# Editing a nanobody against CutA

The target is the divalent-cation tolerance protein CutA from Rhabditomorpha.

Target sequence: MAASLGSVLSRMSNLRIVYVTAPSKDVAVKIARAAVENKVAACVNIIPSVTSVYEWEGKLHEDSEVVMIFKTQEQRVEELYKVVMANHTYEVPAFVSIATDAVSSPYAQWLLDQTK

Starting nanobody, numbered sequentially rather than by an antibody scheme: QVQLQESGGGLVQAGGSLTLSCAVSGLFPYRRPMGWFRQAPGKEREFVAAISAKGNATYYTDSVKGRFTISRDNAKNTVFLQMNSLKPEDTAVYYCAAASSPYPSELELEERYAYWGQGTQVTVSS

This is the structural model for those sequences.
């Protein structure tokens, strides 16, 4: 019987992961603290080193960046964007919202409680 | 196309001050981080200061912290370097530079910059 596995996961369509890059950990920590303090994200993971490869004006770039992973709900995504923009050093940073399929039920409830 | 022109260099006595300006002619599609580098005679060009595209983050090499201030006026497309408490070891040609893209990290690295001015001489007499 697999019904008990389904009950431990929430399939609420309004939970979001938001992906944002930043030029340094200092910038990322500033943004992350602002997001949590304003309750527009429940949690932010900061991945300290990624290599970003992209083309700009015909030239291939390789930059060292950090990644922020925000856990939030759909109703807070626009406010989260404003907090990110207010604290970010890029004029047009990457900001990508990703819908979740399933989140463990205790974590989903905590996430909603933190972003009320 | 986009060109950078420094001005404000000159001869000054130790302890004095100078303000360098960097006029950016032309427009980038997005604002770029900007930097100042300097090259003393017989030495490699070295990082001095950088400012983010929005002007809300600044970075300095250790030897100039507390003495130099980088700023920008995006309405006038101009970057400034205020140099106070100048020392003879600050003597160099100072170059303004613009980042290769609007997204670079590690702004102390020369390879992040694709647009360079011709340089302006700063000479600090003892």

All structures and effects on binding here are computed, so they are plausible estimates rather than measurements.

## Design 1

R31N and R32I replace CDR1 arginines that form salt bridges with target Glu91 and Glu57, respectively. S101D changes a CDR3 serine that hydrogen-bonds to target Tyr54 and packs against Trp56 and His61. Predicted affinity decreases sharply, and the nanobody has no reliable placement. Removing positive charge and adding negative charge probably suits this acidic surface badly.

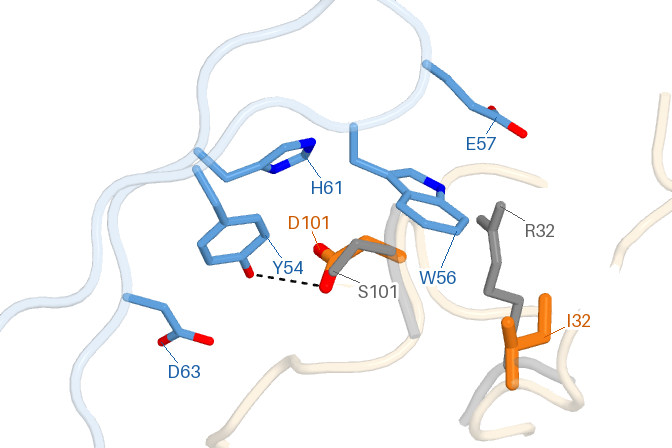
S101D and R32I near target Tyr54, Trp56, Glu57 and His61, with old side chains gray, new ones orange and target residues blue. The close-ups each come from a single predicted structure, whose polar contacts are dashed; some don't hold up in repeat predictions, and the text doesn't count them.

## Design 2

S101T, P102S and S105T all fall in CDR3. Ser101 and Pro102 lie against target Trp56, while Ser105 touches target Pro23 and hydrogen-bonds to the Ser64 backbone. This is a poorer predicted binder, with an uncertain pose. The threonines keep their hydroxyls, so branching or the loss of proline's rigidity may be responsible.

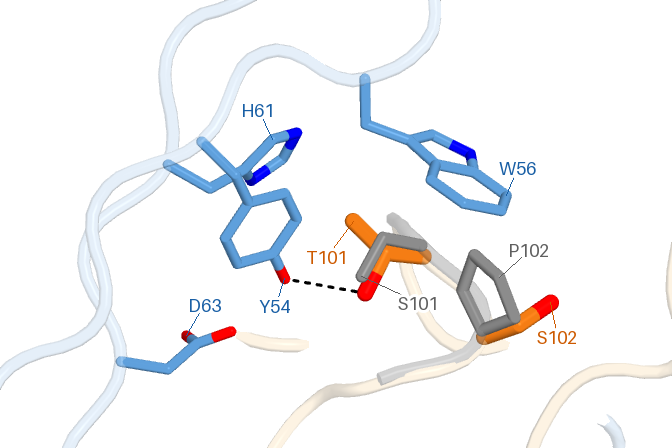
S101T and P102S beside target Tyr54, Trp56 and His61.

## Design 3

P104F enlarges a CDR3 residue that grazes target Pro23, Asp63 and Tyr90, and S105K replaces the serine bonded to the target's Ser64 backbone. The pair is predicted to be deleterious. No clear binding mode emerges, perhaps because this stretch lacks room for large side chains.

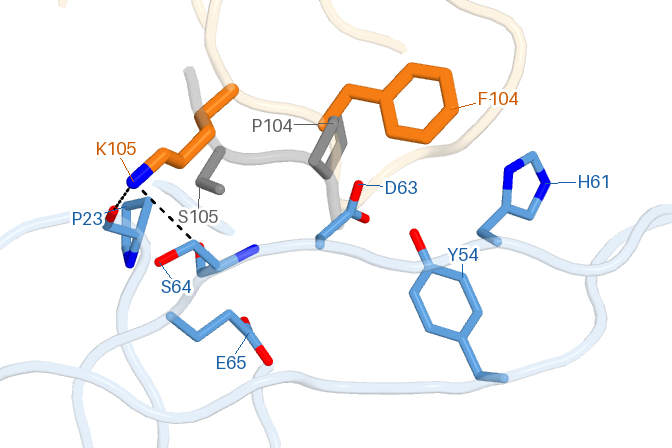
S105K and P104F near target Pro23, Asp63 and Ser64.

## Design 4

R31P removes the arginine that meets target Glu91 through both side chain and backbone. S100Q lengthens a CDR3 serine that skims target Trp56, Glu57, Lys59 and His61. The edits are predicted to destabilize the complex severely, leaving its geometry unresolved. Proline has neither a charge nor a backbone NH, which could undo the pairing with Glu91.

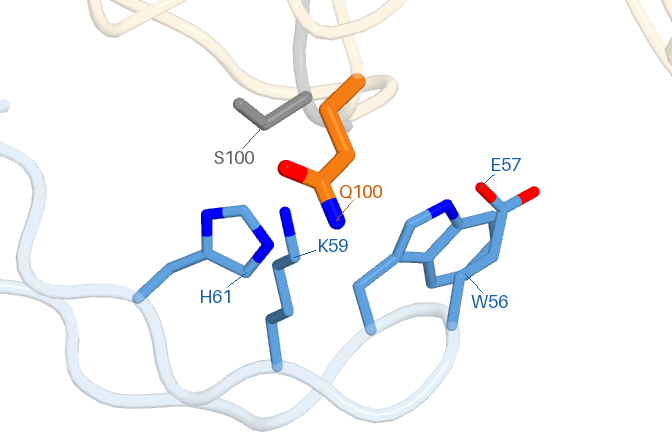
S100Q beside target Trp56, Glu57, Lys59 and His61.

## Design 5

Y30P takes away the CDR1 ring resting on target Trp56 and Val92, while R31Y replaces the partner of target Glu91. Predicted affinity decreases. Pro30 makes no lasting contact, and Tyr31 only brushes Glu91. Nanobody Pro29 now packs against Trp56, and Ala57 takes over from Lys54 against target Thr89, but these shifts apparently cannot offset the lost ring and salt bridge.

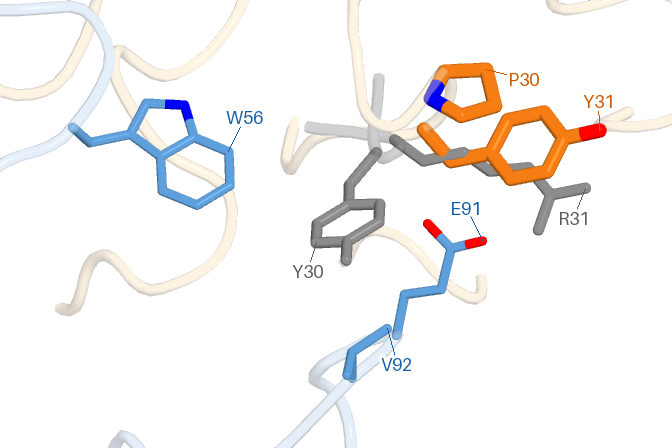
Y30P and R31Y with target Trp56, Glu91 and Val92.

## Design 6

S101R and S105R put arginines in place of the serines bonded to target Tyr54 and the Ser64 backbone. The result is a much poorer predicted binder that cannot be placed with confidence. Even on an acidic surface, positive charge presumably needs space, and these sites may fit only small residues.

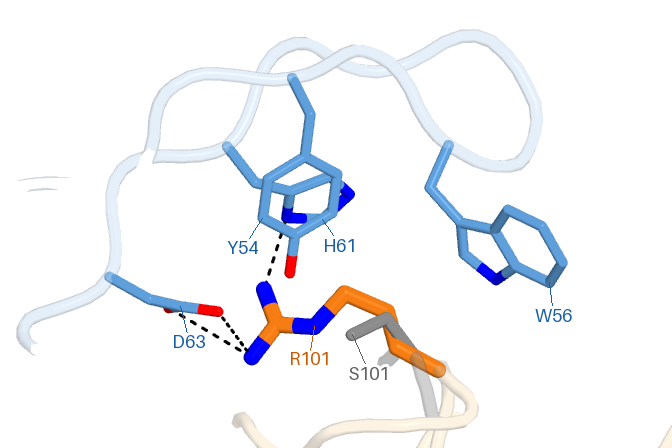
S101R among target Tyr54, Trp56, His61 and Asp63.

## Design 7

R31Y again replaces the partner of target Glu91, now with S52N, at a CDR2 serine packed against target Thr89. The combination is predicted to be strongly deleterious, and the pose is undefined. The setback exceeds that of design 5, which shares R31Y, hinting that asparagine fits poorly beside Thr89, although that design also carried Y30P.

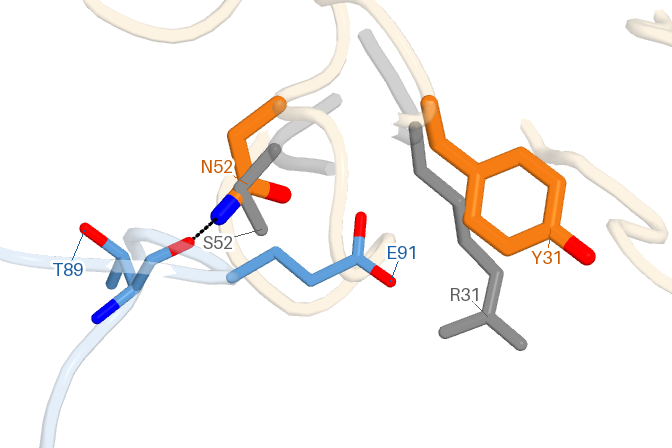
R31Y and S52N near target Glu91 and Thr89.

## Design 8

R31Q and R32D replace the arginines paired with target Glu91 and Glu57. Y115E changes a CDR3 tyrosine that also hydrogen-bonds to Glu57. Predicted affinity falls steeply, with no trustworthy pose. Repulsion is a likely cause, since both partners of Glu57 have become acids.

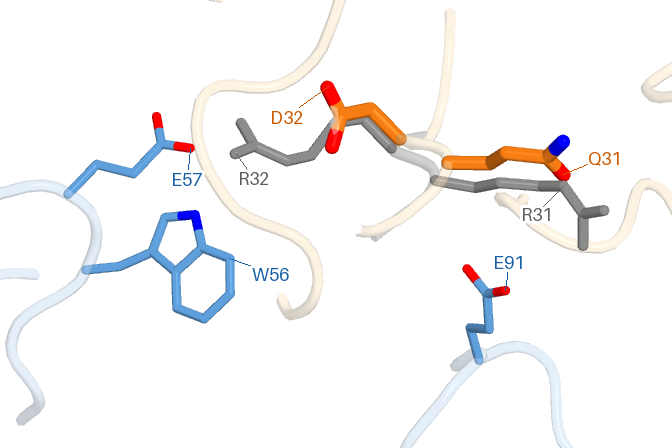
R31Q and R32D near target Trp56, Glu57 and Glu91.

## Design 9

Y30F removes the hydroxyl from the ring on target Trp56 and Val92. P104A trims the proline lightly touching target Pro23, Asp63 and Tyr90. This is a better predicted binder and becomes the reference. Phe30 and Ala104 keep their predecessors' contacts, while nanobody Asn56 stops packing against target Thr89. The contacts do not explain the gain, though the ring at 30 seems able to do without its hydroxyl.

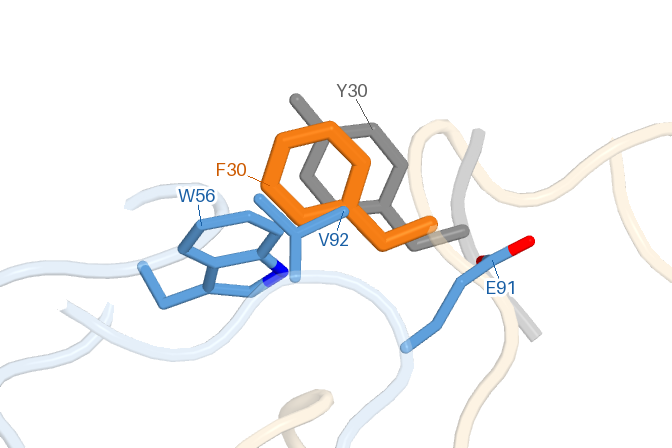
Y30F beside target Trp56, Glu91 and Val92.

## Design 10

S100P changes the serine skimming target Trp56, Glu57 and His61. E106G and E110P remove CDR3 glutamates that have no persistent target contact. Together they are predicted to stabilize the complex, and all are carried forward.

Pro100 packs against His61, and nanobody Asn56 returns to target Thr89, while positions 106 and 110 stay out of contact. Nanobody Tyr103 loses its backbone hydrogen bond to target Tyr90, and Ser105 leaves target Pro23. The new packing, a stiffer loop or reduced negative charge could each contribute.

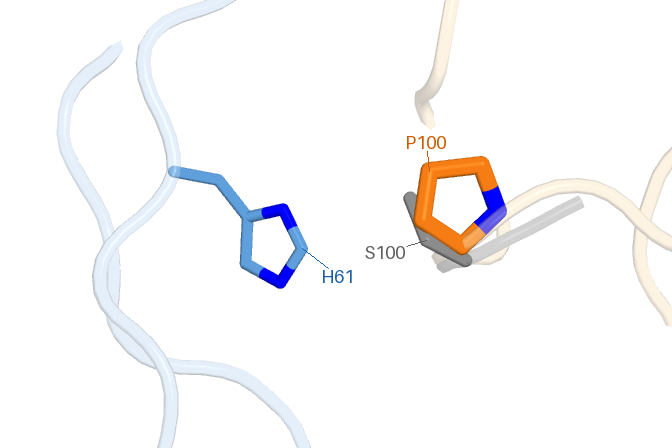
S100P next to target His61.

## Design 11

P29K replaces a CDR1 proline that lies against target Trp56 in the reference, and F30Y restores the hydroxyl to the ring on Trp56 and Val92. Predicted affinity increases, making this the new reference. Both positions keep the same partners. Lys29 forms no salt bridge, so any benefit from its charge would presumably be a longer-range attraction.

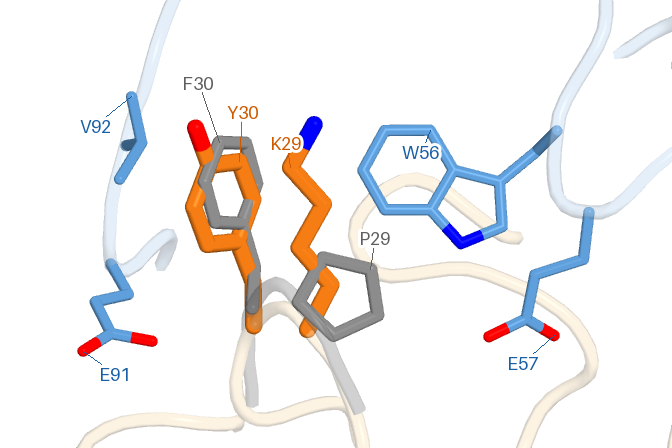
F30Y and P29K near target Trp56, Glu57, Glu91 and Val92.

## Design 12

A57P alters a CDR2 alanine at the edge of target Thr89. Y103F changes the CDR3 tyrosine that packs against target Tyr54, Trp56 and Tyr90 and hydrogen-bonds to the Val92 backbone. The pair is predicted to be highly deleterious, and no dependable pose remains. Phenylalanine lacks the hydroxyl for that bond, but proline may also distort CDR2.

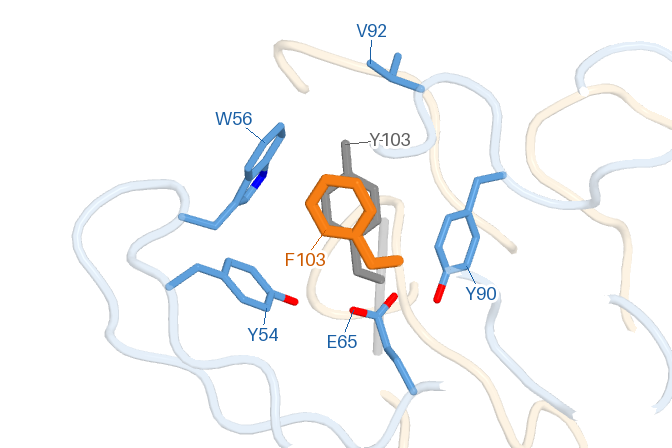
Y103F among target Tyr54, Trp56, Tyr90 and Val92.

## Design 13

F28I and A57L change residues that make only glancing contact with target Glu57 and Thr89, respectively. The design is a poorer predicted binder. Leu57 packs against Thr89, while Ile28 loses steady contact with the target. Added packing is apparently not enough, and Phe28 may help to shape CDR1.

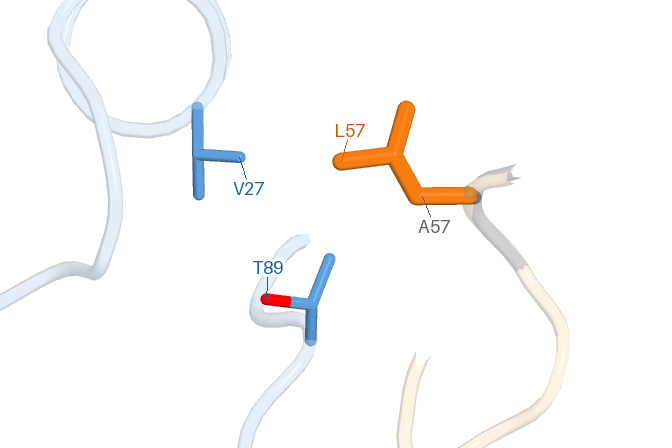
A57L near target Val27 and Thr89.

## Design 14

Y30E replaces the ring on target Trp56 and Val92, S52D the serine against target Thr89, and P100G the proline against target His61. These edits are predicted to destabilize the complex greatly, and its arrangement becomes uncertain. Lost packing, added acids and a looser CDR3 are all plausible causes.

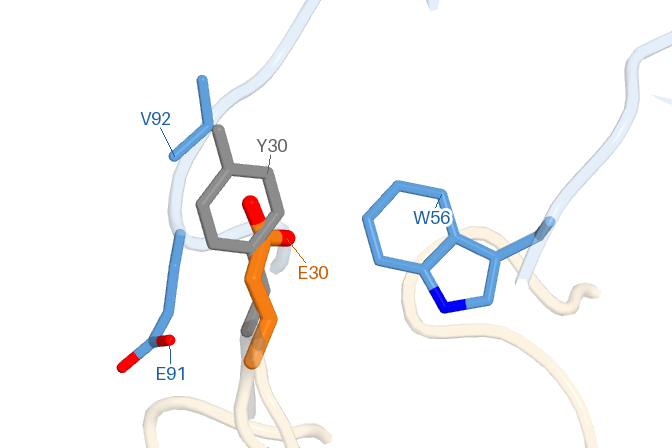
Y30E near target Trp56, Glu91 and Val92.

## Design 15

K29E reverses the charge of the residue on target Trp56, and R32H replaces the arginine paired with target Glu57. Predicted affinity drops substantially. Glu29 still packs against Trp56, but His32 merely grazes that ring and makes no salt bridge. Nanobody Tyr115 loses its hydrogen bond to Glu57, and Ser105 loses those it makes to target Asp63 in the reference. A less positive CDR1 probably loosens the wider interface.

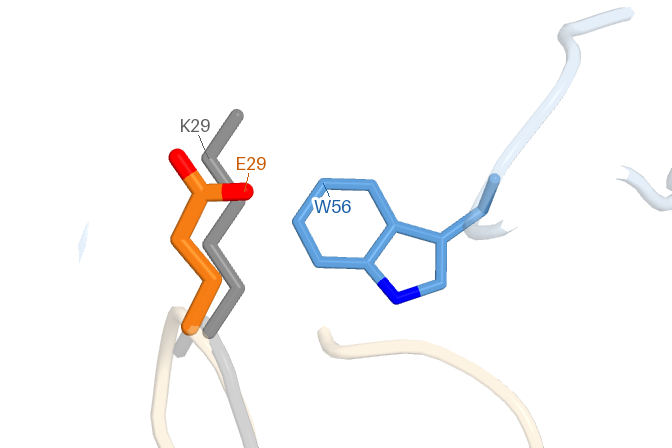
K29E beside target Trp56.

## Design 16

R31P removes the partner of target Glu91, and S101I replaces the serine that bonds to target Tyr54 and touches Trp56. This is a far poorer predicted binder, without a credible pose. Every replacement tried at either position has accompanied a setback, suggesting that charge matters at 31 and a small hydroxyl side chain at 101, though neither was edited alone.

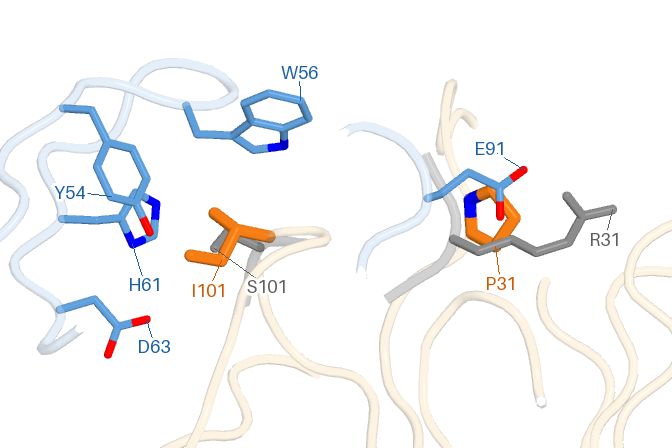
S101I and R31P near target Tyr54, Trp56 and Glu91.

## Design 17

P100S reverts the proline on target His61, and Y103K replaces the ring set among target Tyr54, Trp56 and Tyr90. R112M removes a CDR3 arginine that forms a salt bridge with target Asp63 in the reference. The set is predicted to be markedly deleterious.

Lys103 packs against both tyrosines and makes a backbone hydrogen bond to Tyr90, but loses Trp56 and the bond to target Val92. Ser100 only brushes Trp56 and His61, and Met112 scarcely reaches Asp63. Nanobody Ser105 trades its bonds to Asp63 for packing against target Pro23. Weakening several CDR3 contacts at once likely explains the decline.

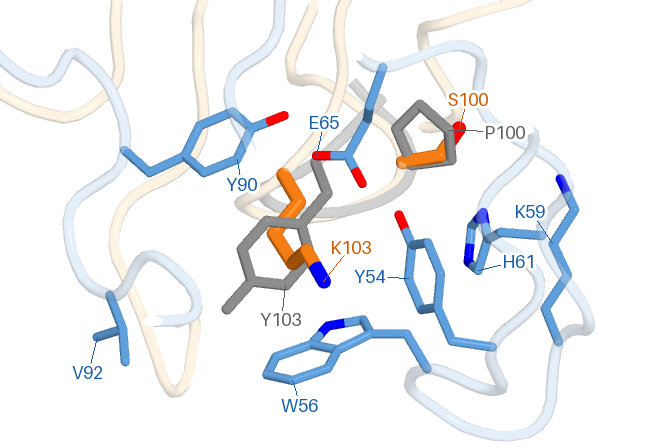
Y103K and P100S near target Tyr54, Trp56, His61, Tyr90 and Val92.

## What the target wants from a binder

Design 11 is the best overall, a much better predicted binder than the start, with a confidently modelled interface. It carries P29K, S100P, P104A, E106G and E110P, with position 30 back to tyrosine.

Final sequence: QVQLQESGGGLVQAGGSLTLSCAVSGLFKYRRPMGWFRQAPGKEREFVAAISAKGNATYYTDSVKGRFTISRDNAKNTVFLQMNSLKPEDTAVYYCAAAPSPYASGLELPERYAYWGQGTQVTVSS

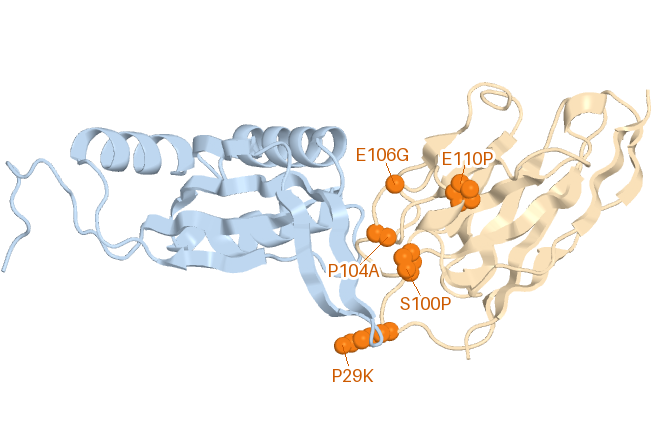
The final complex, with the target pale blue, the nanobody pale orange and side chains that differ from the start as orange spheres.

The predictions favor a binder that covers target Trp56 and complements the surrounding acids. Nanobody Lys29, an aromatic ring at 30, Pro102 and Tyr103 pack against Trp56, with Tyr103 also bonding to the target's Val92 backbone. Arg31, Arg32 and Arg112 pair with target Glu91, Glu57 and Asp63, respectively, and Tyr115 adds a hydrogen bond to Glu57.

Elsewhere in CDR3, compact residues are preferred: proline at 100 against target His61, serine at 101 for target Tyr54, and serine at 105 for target Asp63 and Ser64. In CDR2, Ser52 rests on target Thr89, while the unedited Lys54 and Asn56 bond to the target backbone around His88.

The predictions argue against new acids at the interface, bulk at 101, 104 or 105, and losing Tyr103 or the paired arginines. Because every design combines edits, these preferences remain inferences about individual positions.